Q: Which surface of the target, a cupin domain-containing protein from Bacteroidota, does this minibinder cover?

Target sequence: MNLKDLHTENKAVQTSILFEPTEKVISLQIAKGEQLKEHLTKIPALLVCVSGKAAFNDENEQKINLQSGGFVKIEPNVKHWIDAFEDSNFLLIK

Starting binder sequence: GEEGELLEEKKEILQLSDDIRLELYLKKYKSYKKLYIYKYKKDKKGEYKPYDFTIIIKFRKNKKGKYVWERVTVYYKDGTSKTQDNKYYN

The predicted pose of the binder on its target:
Amino acid sequence: MNLKDLHTENKAVQTSILFEPTEKVISLQIAKGEQLKEHLTKIPALLVCVSGKAAFNDENEQKINLQSGGFVKIEPNVKHWIDAFEDSNFLLIK
Amino acid sequence: GEEGELLEEKKEILQLSDDIRLELYLKKYKSYKKLYIYKYKKDKKGEYKPYDFTIIIKFRKNKKGKYVWERVTVYYKDGTSKTQDNKYYN
Repeated sequence: MNLKDLHTENKAVQTSILFEPTEKVISLQIAKGEQLKEHLTKIPALLVCVSGKAAFNDENEQKINLQSGGFVKIEPNVKHWIDAFEDSNFLLIK
Repeated sequence: GEEGELLEEKKEILQLSDDIRLELYLKKYKSYKKLYIYKYKKDKKGEYKPYDFTIIIKFRKNKKGKYVWERVTVYYKDGTSKTQDNKYYN
């Protein structure tokens, strides 16, 4: 399956669930120069960059630069946002 | 053995570009699961070869009976690796 065909909406940030119903593995795509705006999750998550370049930021002043093969833990109930410097693809594991 | 008997496997193939592919395998065992993430690049002969990284994520059930990631390891093509354990697993 081509990621273009998986993410067909005209949106700067798109998600798609790859595996259900047990563990959620979500494909997340952020276009170059765009941001996944501030939000939080109620459960811990793992964000893995599989292509591109981005910065993960959270309200506790953590900033992690991500490129292919990079990852970061997302703490539950901590607001975070992601800035994409290139077209970037991630797997989000929750 | 350490991995035990494979009970179930789910696979997703994601094409990142014309020549870059991810293959994801979610393997279920009696007491844990593993997600394997392979990245490949198509060579001039049209064959996909390992490229960039391989990532292995192990999940175990927490005290509430839900699978939560326990360990992630990334193996890079330059021979280095990075491992992180989840301190919130228990």

A: The binder's strands lie across a largely hydrophobic face that includes the target's Phe19, Leu46, Val50, Phe71, Leu91 and Ile93. Around it are the target's N-terminus and its charged Glu23, Lys73 and Glu75. All structures and binding outcomes here are computed, not measured. Each design is built on and compared with the best so far, called the reference.

Q: Binder Lys10 touches target Phe19 and the Glu20 backbone, Lys39 hydrogen-bonds to target Ser68 and the Val50 backbone, and Trp69 rests on target Leu46 and Lys73. Are K10V, K39N and W69Y together likely to strengthen binding?

A: No, they are predicted to weaken it. Val10 and Tyr69 keep the nonpolar contacts, but the hydrogen bonds from positions 10 and 39 disappear. That may be the cost, though no swap is isolated.

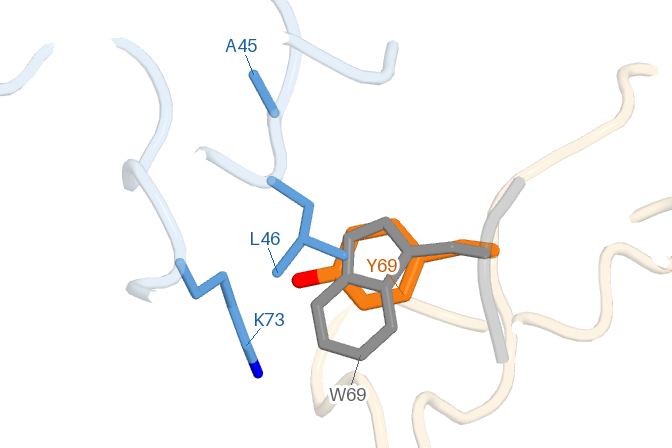
W69Y beside target Ala45, Leu46 and Lys73, with the old side chain gray, the new one orange and target residues blue. Dashes in these pictures mark polar contacts in a single prediction; a bond that most other predictions lack is treated as absent in the text.

Q: Consider L14A, L16F and L35F. Leu14 meets target Leu3 and Leu18, Leu16 meets target Leu3, and Leu35 meets target Val25. Do the swaps raise, lower or preserve binding?

A: They lower predicted binding sharply, and the binder can no longer be placed reliably. Shrinking one leucine while enlarging the others plausibly spoils the hydrophobic fit.

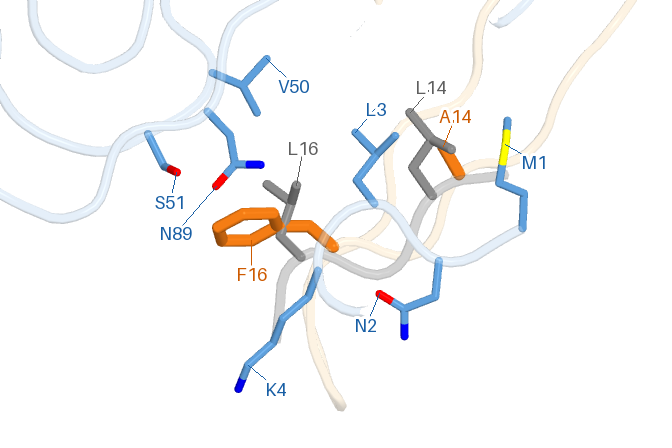
L16F and L14A near target Met1, Leu3, Val50 and Asn89.

Q: Binder Glu12 lies against target Phe19. Does the E12K design bind less or more avidly than the reference?

A: More avidly, by prediction, so it becomes the reference. Lys12 also lies against Phe19, and binder Trp69 gains target Ile93. Lysine's positive charge or longer hydrocarbon stem may suit this spot, but the contacts don't settle why.

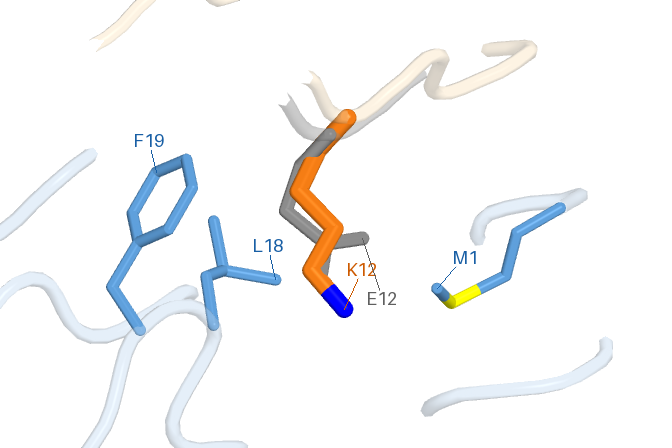
E12K beside target Met1, Leu18 and Phe19.

Q: How do K27R and Y88D alter the interaction? Lys27 has no lasting target contact, while Tyr88 touches target Pro44, Glu75 and Pro76 and hydrogen-bonds to that glutamate.

A: The modelled interaction is enhanced, and both swaps carry forward. Arg27 stays off the interface. Asp88, in a loop, keeps Pro44 and forms a salt bridge with target Lys73, which also gains a hydrogen bond from binder Asn86. These links probably outweigh repulsion from nearby Glu75, although Arg27 could contribute too.

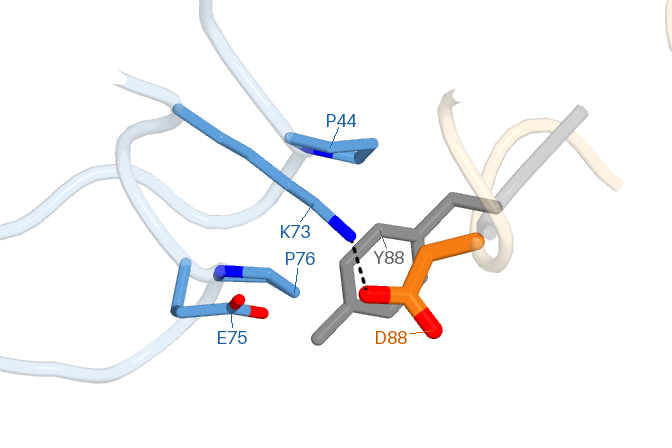
Y88D among target Pro44, Lys73, Glu75 and Pro76.

Q: Do L16N and D88M leave binding better or worse? Leu16 contacts target Leu3, and Asp88 holds that salt bridge.

A: Worse, in the prediction. Met88 still reaches target Pro44 but cannot pair with Lys73. Asn16 keeps Leu3 and adds hydrogen bonds to target Ser51 and Asn89, which apparently fail to repay the lost charge pair, the lost leucine, or both.

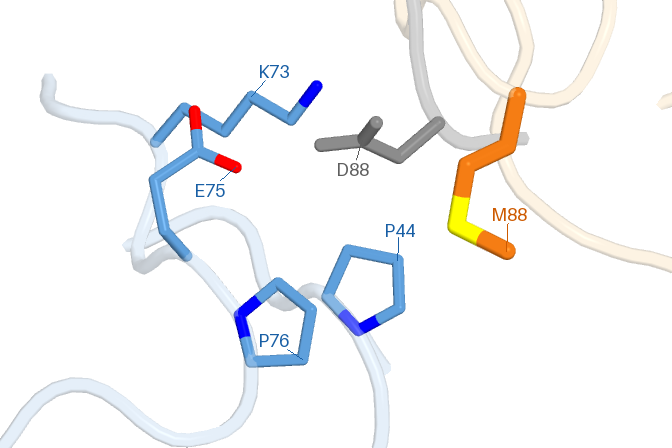
D88M among target Pro44, Lys73, Glu75 and Pro76.

Q: Binder Lys12 touches target Phe19, Leu14 touches target Leu18, and Trp69 spans target Ala45, Leu46 and Lys73. Are K12E, L14F and W69L likely to strengthen binding?

A: No, weaker binding is expected. Glu12 keeps Phe19 and Phe14 adds target Leu3, but Leu69 retains only Lys73, and binder Lys33 loses its salt bridge to target Glu23. Removing the broad tryptophan ring and undoing E12K may both hurt.

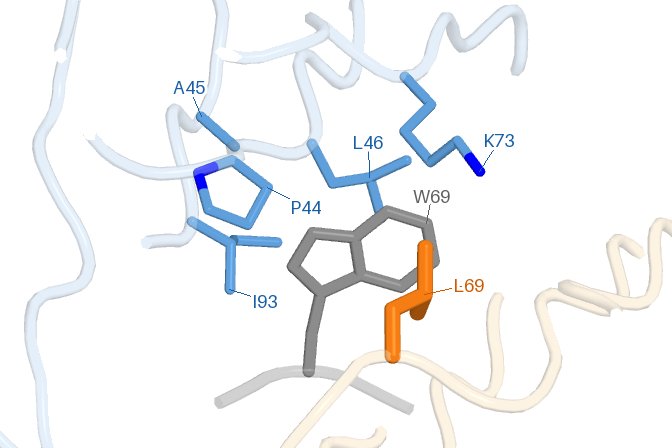
W69L near target Ala45, Leu46, Lys73 and Ile93.

Q: Consider K12D alone, replacing the lysine beside target Phe19. Does it raise, lower or preserve binding?

A: It lowers computed binding, though Asp12 still touches Phe19. Both acidic residues fare worse here than lysine, which suggests that charge matters, perhaps because the target's Glu20 is nearby.

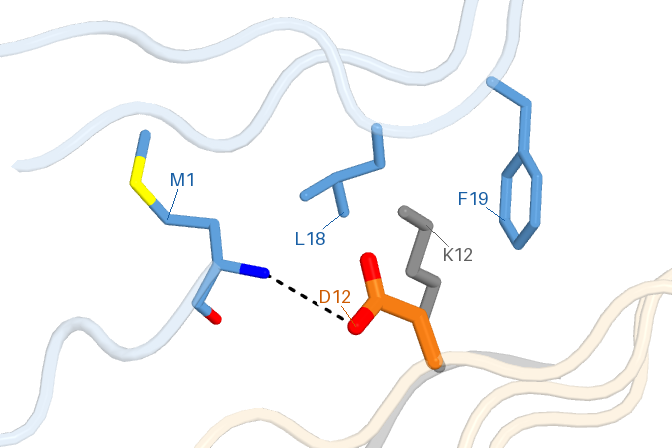
K12D beside target Met1, Leu18 and Phe19.

Q: Binder Ile37 sits on target Leu91, Asp52 hydrogen-bonds to target Ser68, and Asp88 pairs with target Lys73. Does a design with I37K, D52E and D88T bind less or more avidly?

A: Far less avidly, the prediction says, with no trustworthy bound arrangement to inspect. Lys37 would probably bury a charge against a hydrophobic patch, and threonine cannot form a salt bridge, but the blame can't be apportioned.

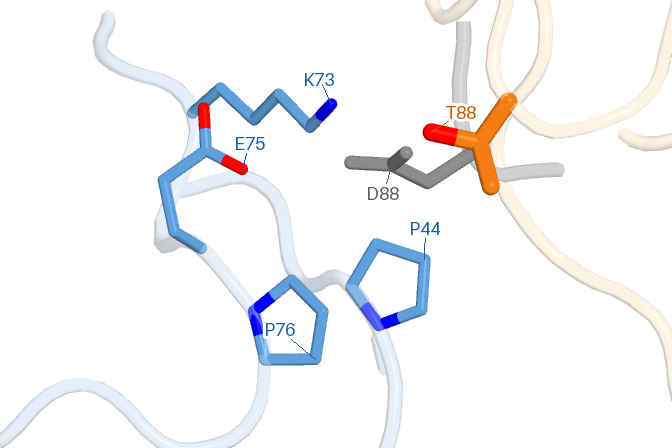
D88T, overlaid on the earlier design's pose, near target Pro44, Lys73, Glu75 and Pro76.

Q: How do F53S and N86V alter the interaction? Phe53 covers target Val50, Ser68 and Gly69, and Asn86 hydrogen-bonds to target Lys73.

A: The predicted interaction is greatly diminished. Both new residues only graze those partners. Serine probably leaves a gap where the ring covered the target's backbone, and valine's side chain cannot hydrogen-bond.

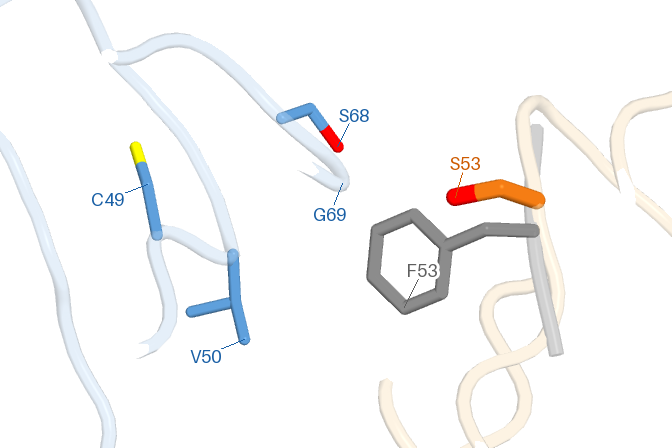
F53S facing target Cys49, Val50, Ser68 and Gly69.

Q: Binder Ile57 contacts target Leu46 and Ile93, Val74 contacts target Gly69 and Phe71, and Lys82 shares that phenylalanine. Do I57V, V74A and K82E leave binding better or worse?

A: Better, as modelled, and all three join the reference. Val57 keeps Leu46, while Ala74 and Glu82 keep Phe71. Binder Leu35 now reaches target Ile93, and binder Ile55 reaches target Gly69. Smaller side chains may let the sheet settle closer, though the charge reversal could also be responsible.

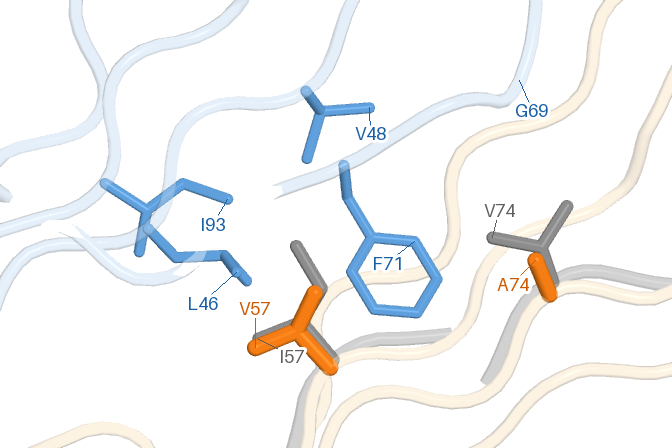
I57V and V74A facing target Leu46, Gly69, Phe71 and Ile93.

Q: Are I13M, Q15G and F53V likely to strengthen binding? Ile13 brushes target Met1. Gln15 touches target Asn2 and makes backbone hydrogen bonds with target Met1 and Leu3, while Phe53 covers target Val50, Ser68 and Gly69.

A: No, binding is predicted to weaken. Met13 remains marginal, and Gly15 keeps the backbone bonds but loses Asn2. Val53 holds only Gly69. As with serine, the missing ring is a suspect, and flexible glycine may also loosen the strand.

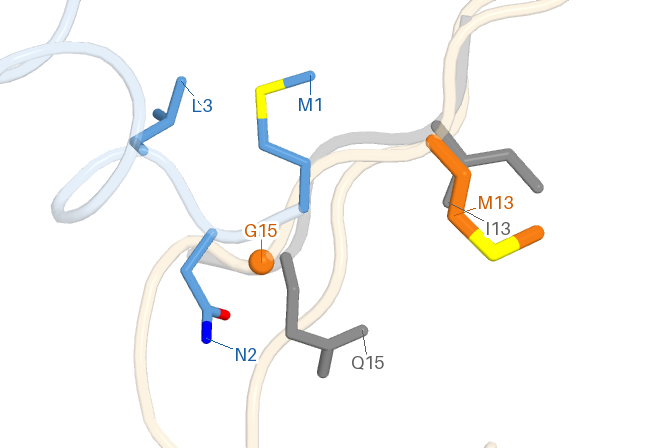
Q15G and I13M alongside target Met1, Asn2 and Leu3.

Q: Consider K10E and K39I. Lys10 leans on target Phe19, and Lys39 hydrogen-bonds to target Val50 and Ser68. Is binding raised, lowered or preserved?

A: Predicted binding is lowered a great deal. Glu10 keeps Phe19, but Ile39 loses the hydrogen bonds, as Asn39 does. Lysine's reach and amino group seem useful there, although both designs also replace Lys10, so the effects are entangled.

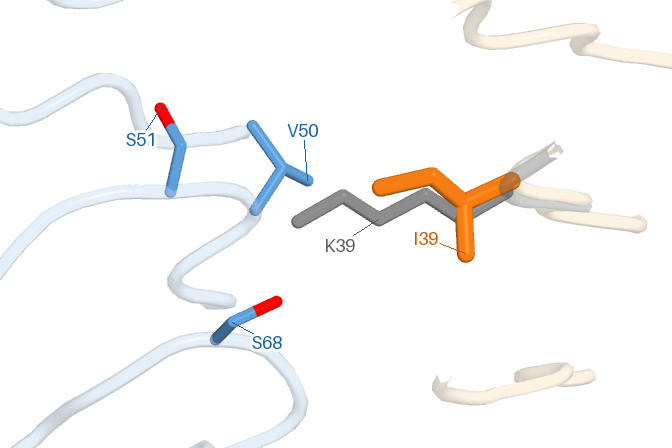
K39I near target Val50, Ser51 and Ser68.

Q: Binder Gly4 and Glu47 make no persistent target contact, and Gln84 touches target Phe71. Does a design with G4D, E47K and Q84L bind less or more avidly?

A: About equally avidly, by prediction, so the reference stands. Asp4 and Lys47 remain off the interface and Leu84 keeps Phe71, which probably explains the small effect.

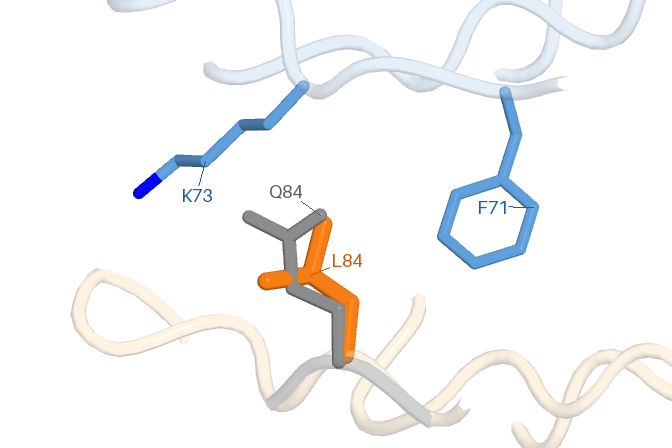
Q84L beside target Phe71 and Lys73.

Q: How do I13Y, Q15N and D52N alter the interaction? Ile13 skims target Met1, Gln15 pairs with the target's N-terminal backbone, and Asp52 hydrogen-bonds to target Ser68.

A: The computed interaction is diminished. Yet Tyr13 gains a backbone bond to Met1, Asn15 adds a hydrogen bond to target Asn2, and Asn52 keeps Ser68. Binder Asp88 slips off target Pro44, but the contacts offer no clear explanation. Extra hydrogen bonds need not mean a better design.

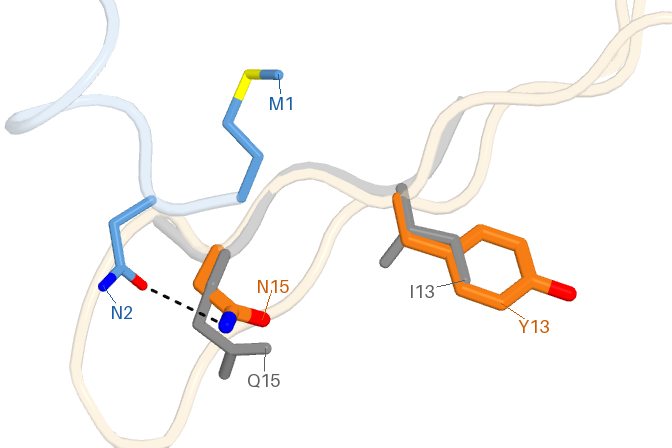
Q15N and I13Y alongside target Met1 and Asn2.

Q: Does Q84L alone, replacing the glutamine against target Phe71, leave binding better or worse?

A: Neither; predicted binding is about equal, and Gln84 stays. Leucine touches the same ring, so extra hydrophobicity seems to buy nothing here.

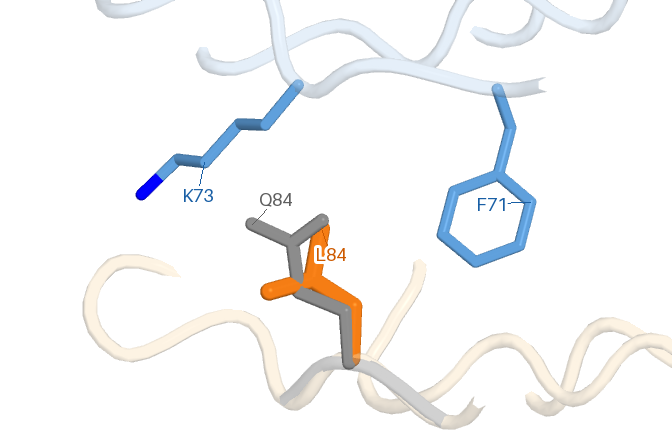
Q84L with target Phe71 and Lys73.

Q: Binder Tyr76 lies over target Gly69 and hydrogen-bonds to its backbone. Is Y76P likely to strengthen binding?

A: No, it is expected to weaken it. Pro76 makes no stable contact with the target. Losing the ring or its hydroxyl could matter, and proline, lacking a backbone NH, may also distort the strand.

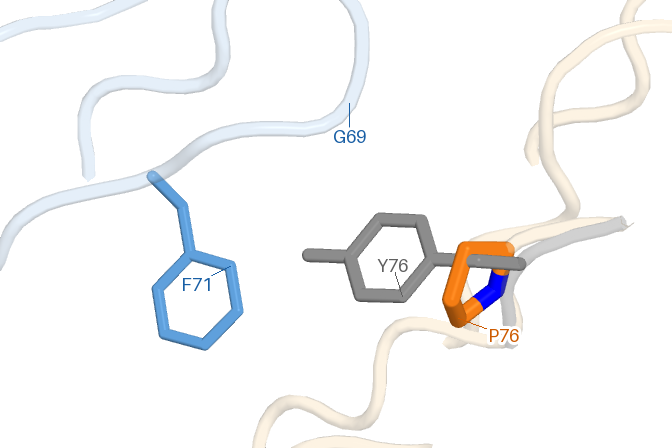
Y76P near target Gly69 and Phe71.

Q: Consider I20V, Y76F and Q84L. Ile20 is off the interface, Tyr76 engages target Gly69, and Gln84 touches target Phe71. Do they raise, lower or preserve binding?

A: They roughly preserve modelled binding, and the reference is unchanged. Val20 stays clear and Leu84 keeps Phe71. Phe76 still covers Gly69 without the hydrogen bond. Set beside proline, this suggests that the ring or a regular strand matters more than the hydroxyl.

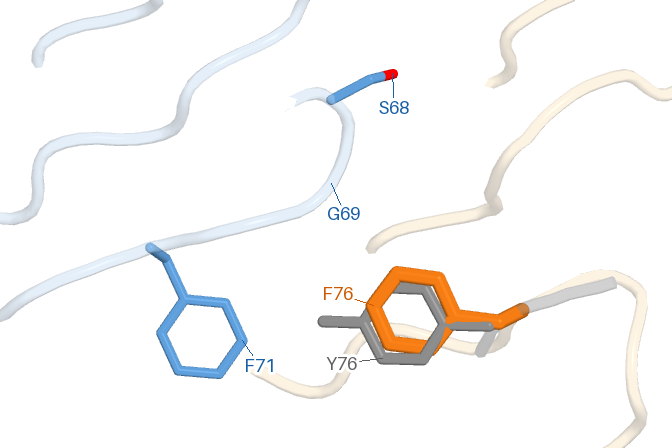
Y76F near target Ser68, Gly69 and Phe71.

Q: Binder Leu14 meets target Leu18, and Val57 meets target Leu46. Does a design with L14I and V57A bind less or more avidly?

A: Much less avidly, according to the prediction. Ile14 reaches target Leu3, Leu6 and Leu18, but Ala57 scarcely reaches Leu46. Alanine may be too small where valine suffices, though isoleucine's different branching at position 14 could also cost something.

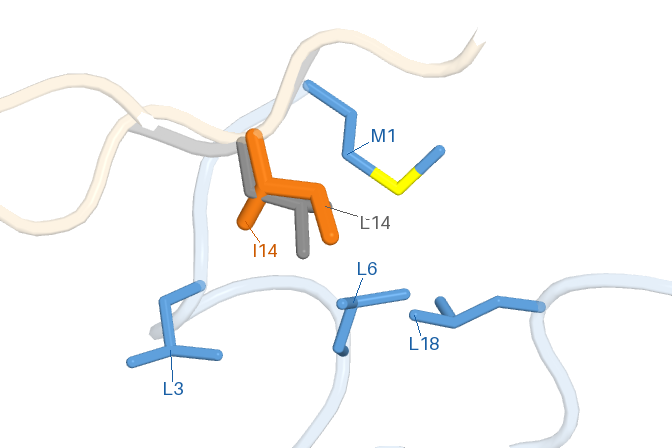
L14I among target Met1, Leu3, Leu6 and Leu18.

Q: Which design is best overall?

A: The one carrying E12K, K27R, I57V, V74A, K82E and Y88D. It is predicted to bind far better than the start, with a confidently modelled interface in which Lys12 also hydrogen-bonds to the backbone of target Leu18.

Its sequence is: GEEGELLEEKKKILQLSDDIRLELYLRKYKSYKKLYIYKYKKDKKGEYKPYDFTIIVKFRKNKKGKYVWERVTAYYKDGTSETQDNKDYN

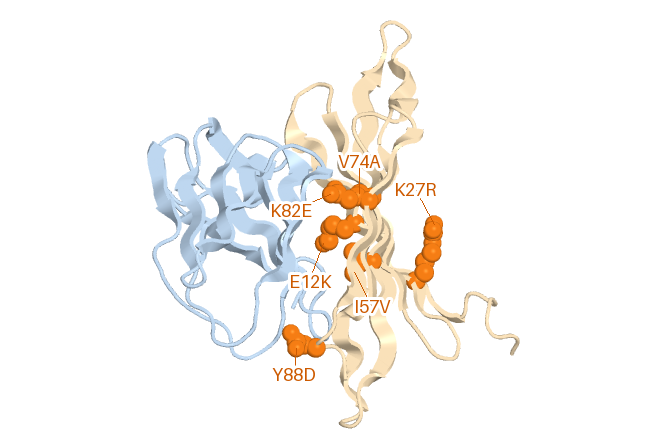
The whole final complex, with the target pale blue, the binder pale orange and side chains that differ from the start as orange spheres.

Q: What does this target want from a binder?

A: The predictions favor a sheet with a closely fitted hydrophobic face, though much of the evidence comes from combined swaps. That means leucines at binder positions 14, 16 and 35, Ile37 against target Leu91, and Val57 and a broad Trp69 over target Leu46. Aromatic rings at 53 and 76 suit the patch around target Gly69. Beside target Phe71, a small Ala74 fits along with Glu82, and position 84 accepts glutamine or leucine.

Around that face, they favor backbone pairing from binder Gln15 to the target's N-terminus, lysines at 10 and 12 beside target Phe19, Lys39 reaching target Val50 and Ser68, and Asn86 and Asp88 engaging target Lys73. They argue against an acid at 12, a charge at 37, proline at 76, shrinking the rings at 53 or 69, and trimming 57 down to alanine.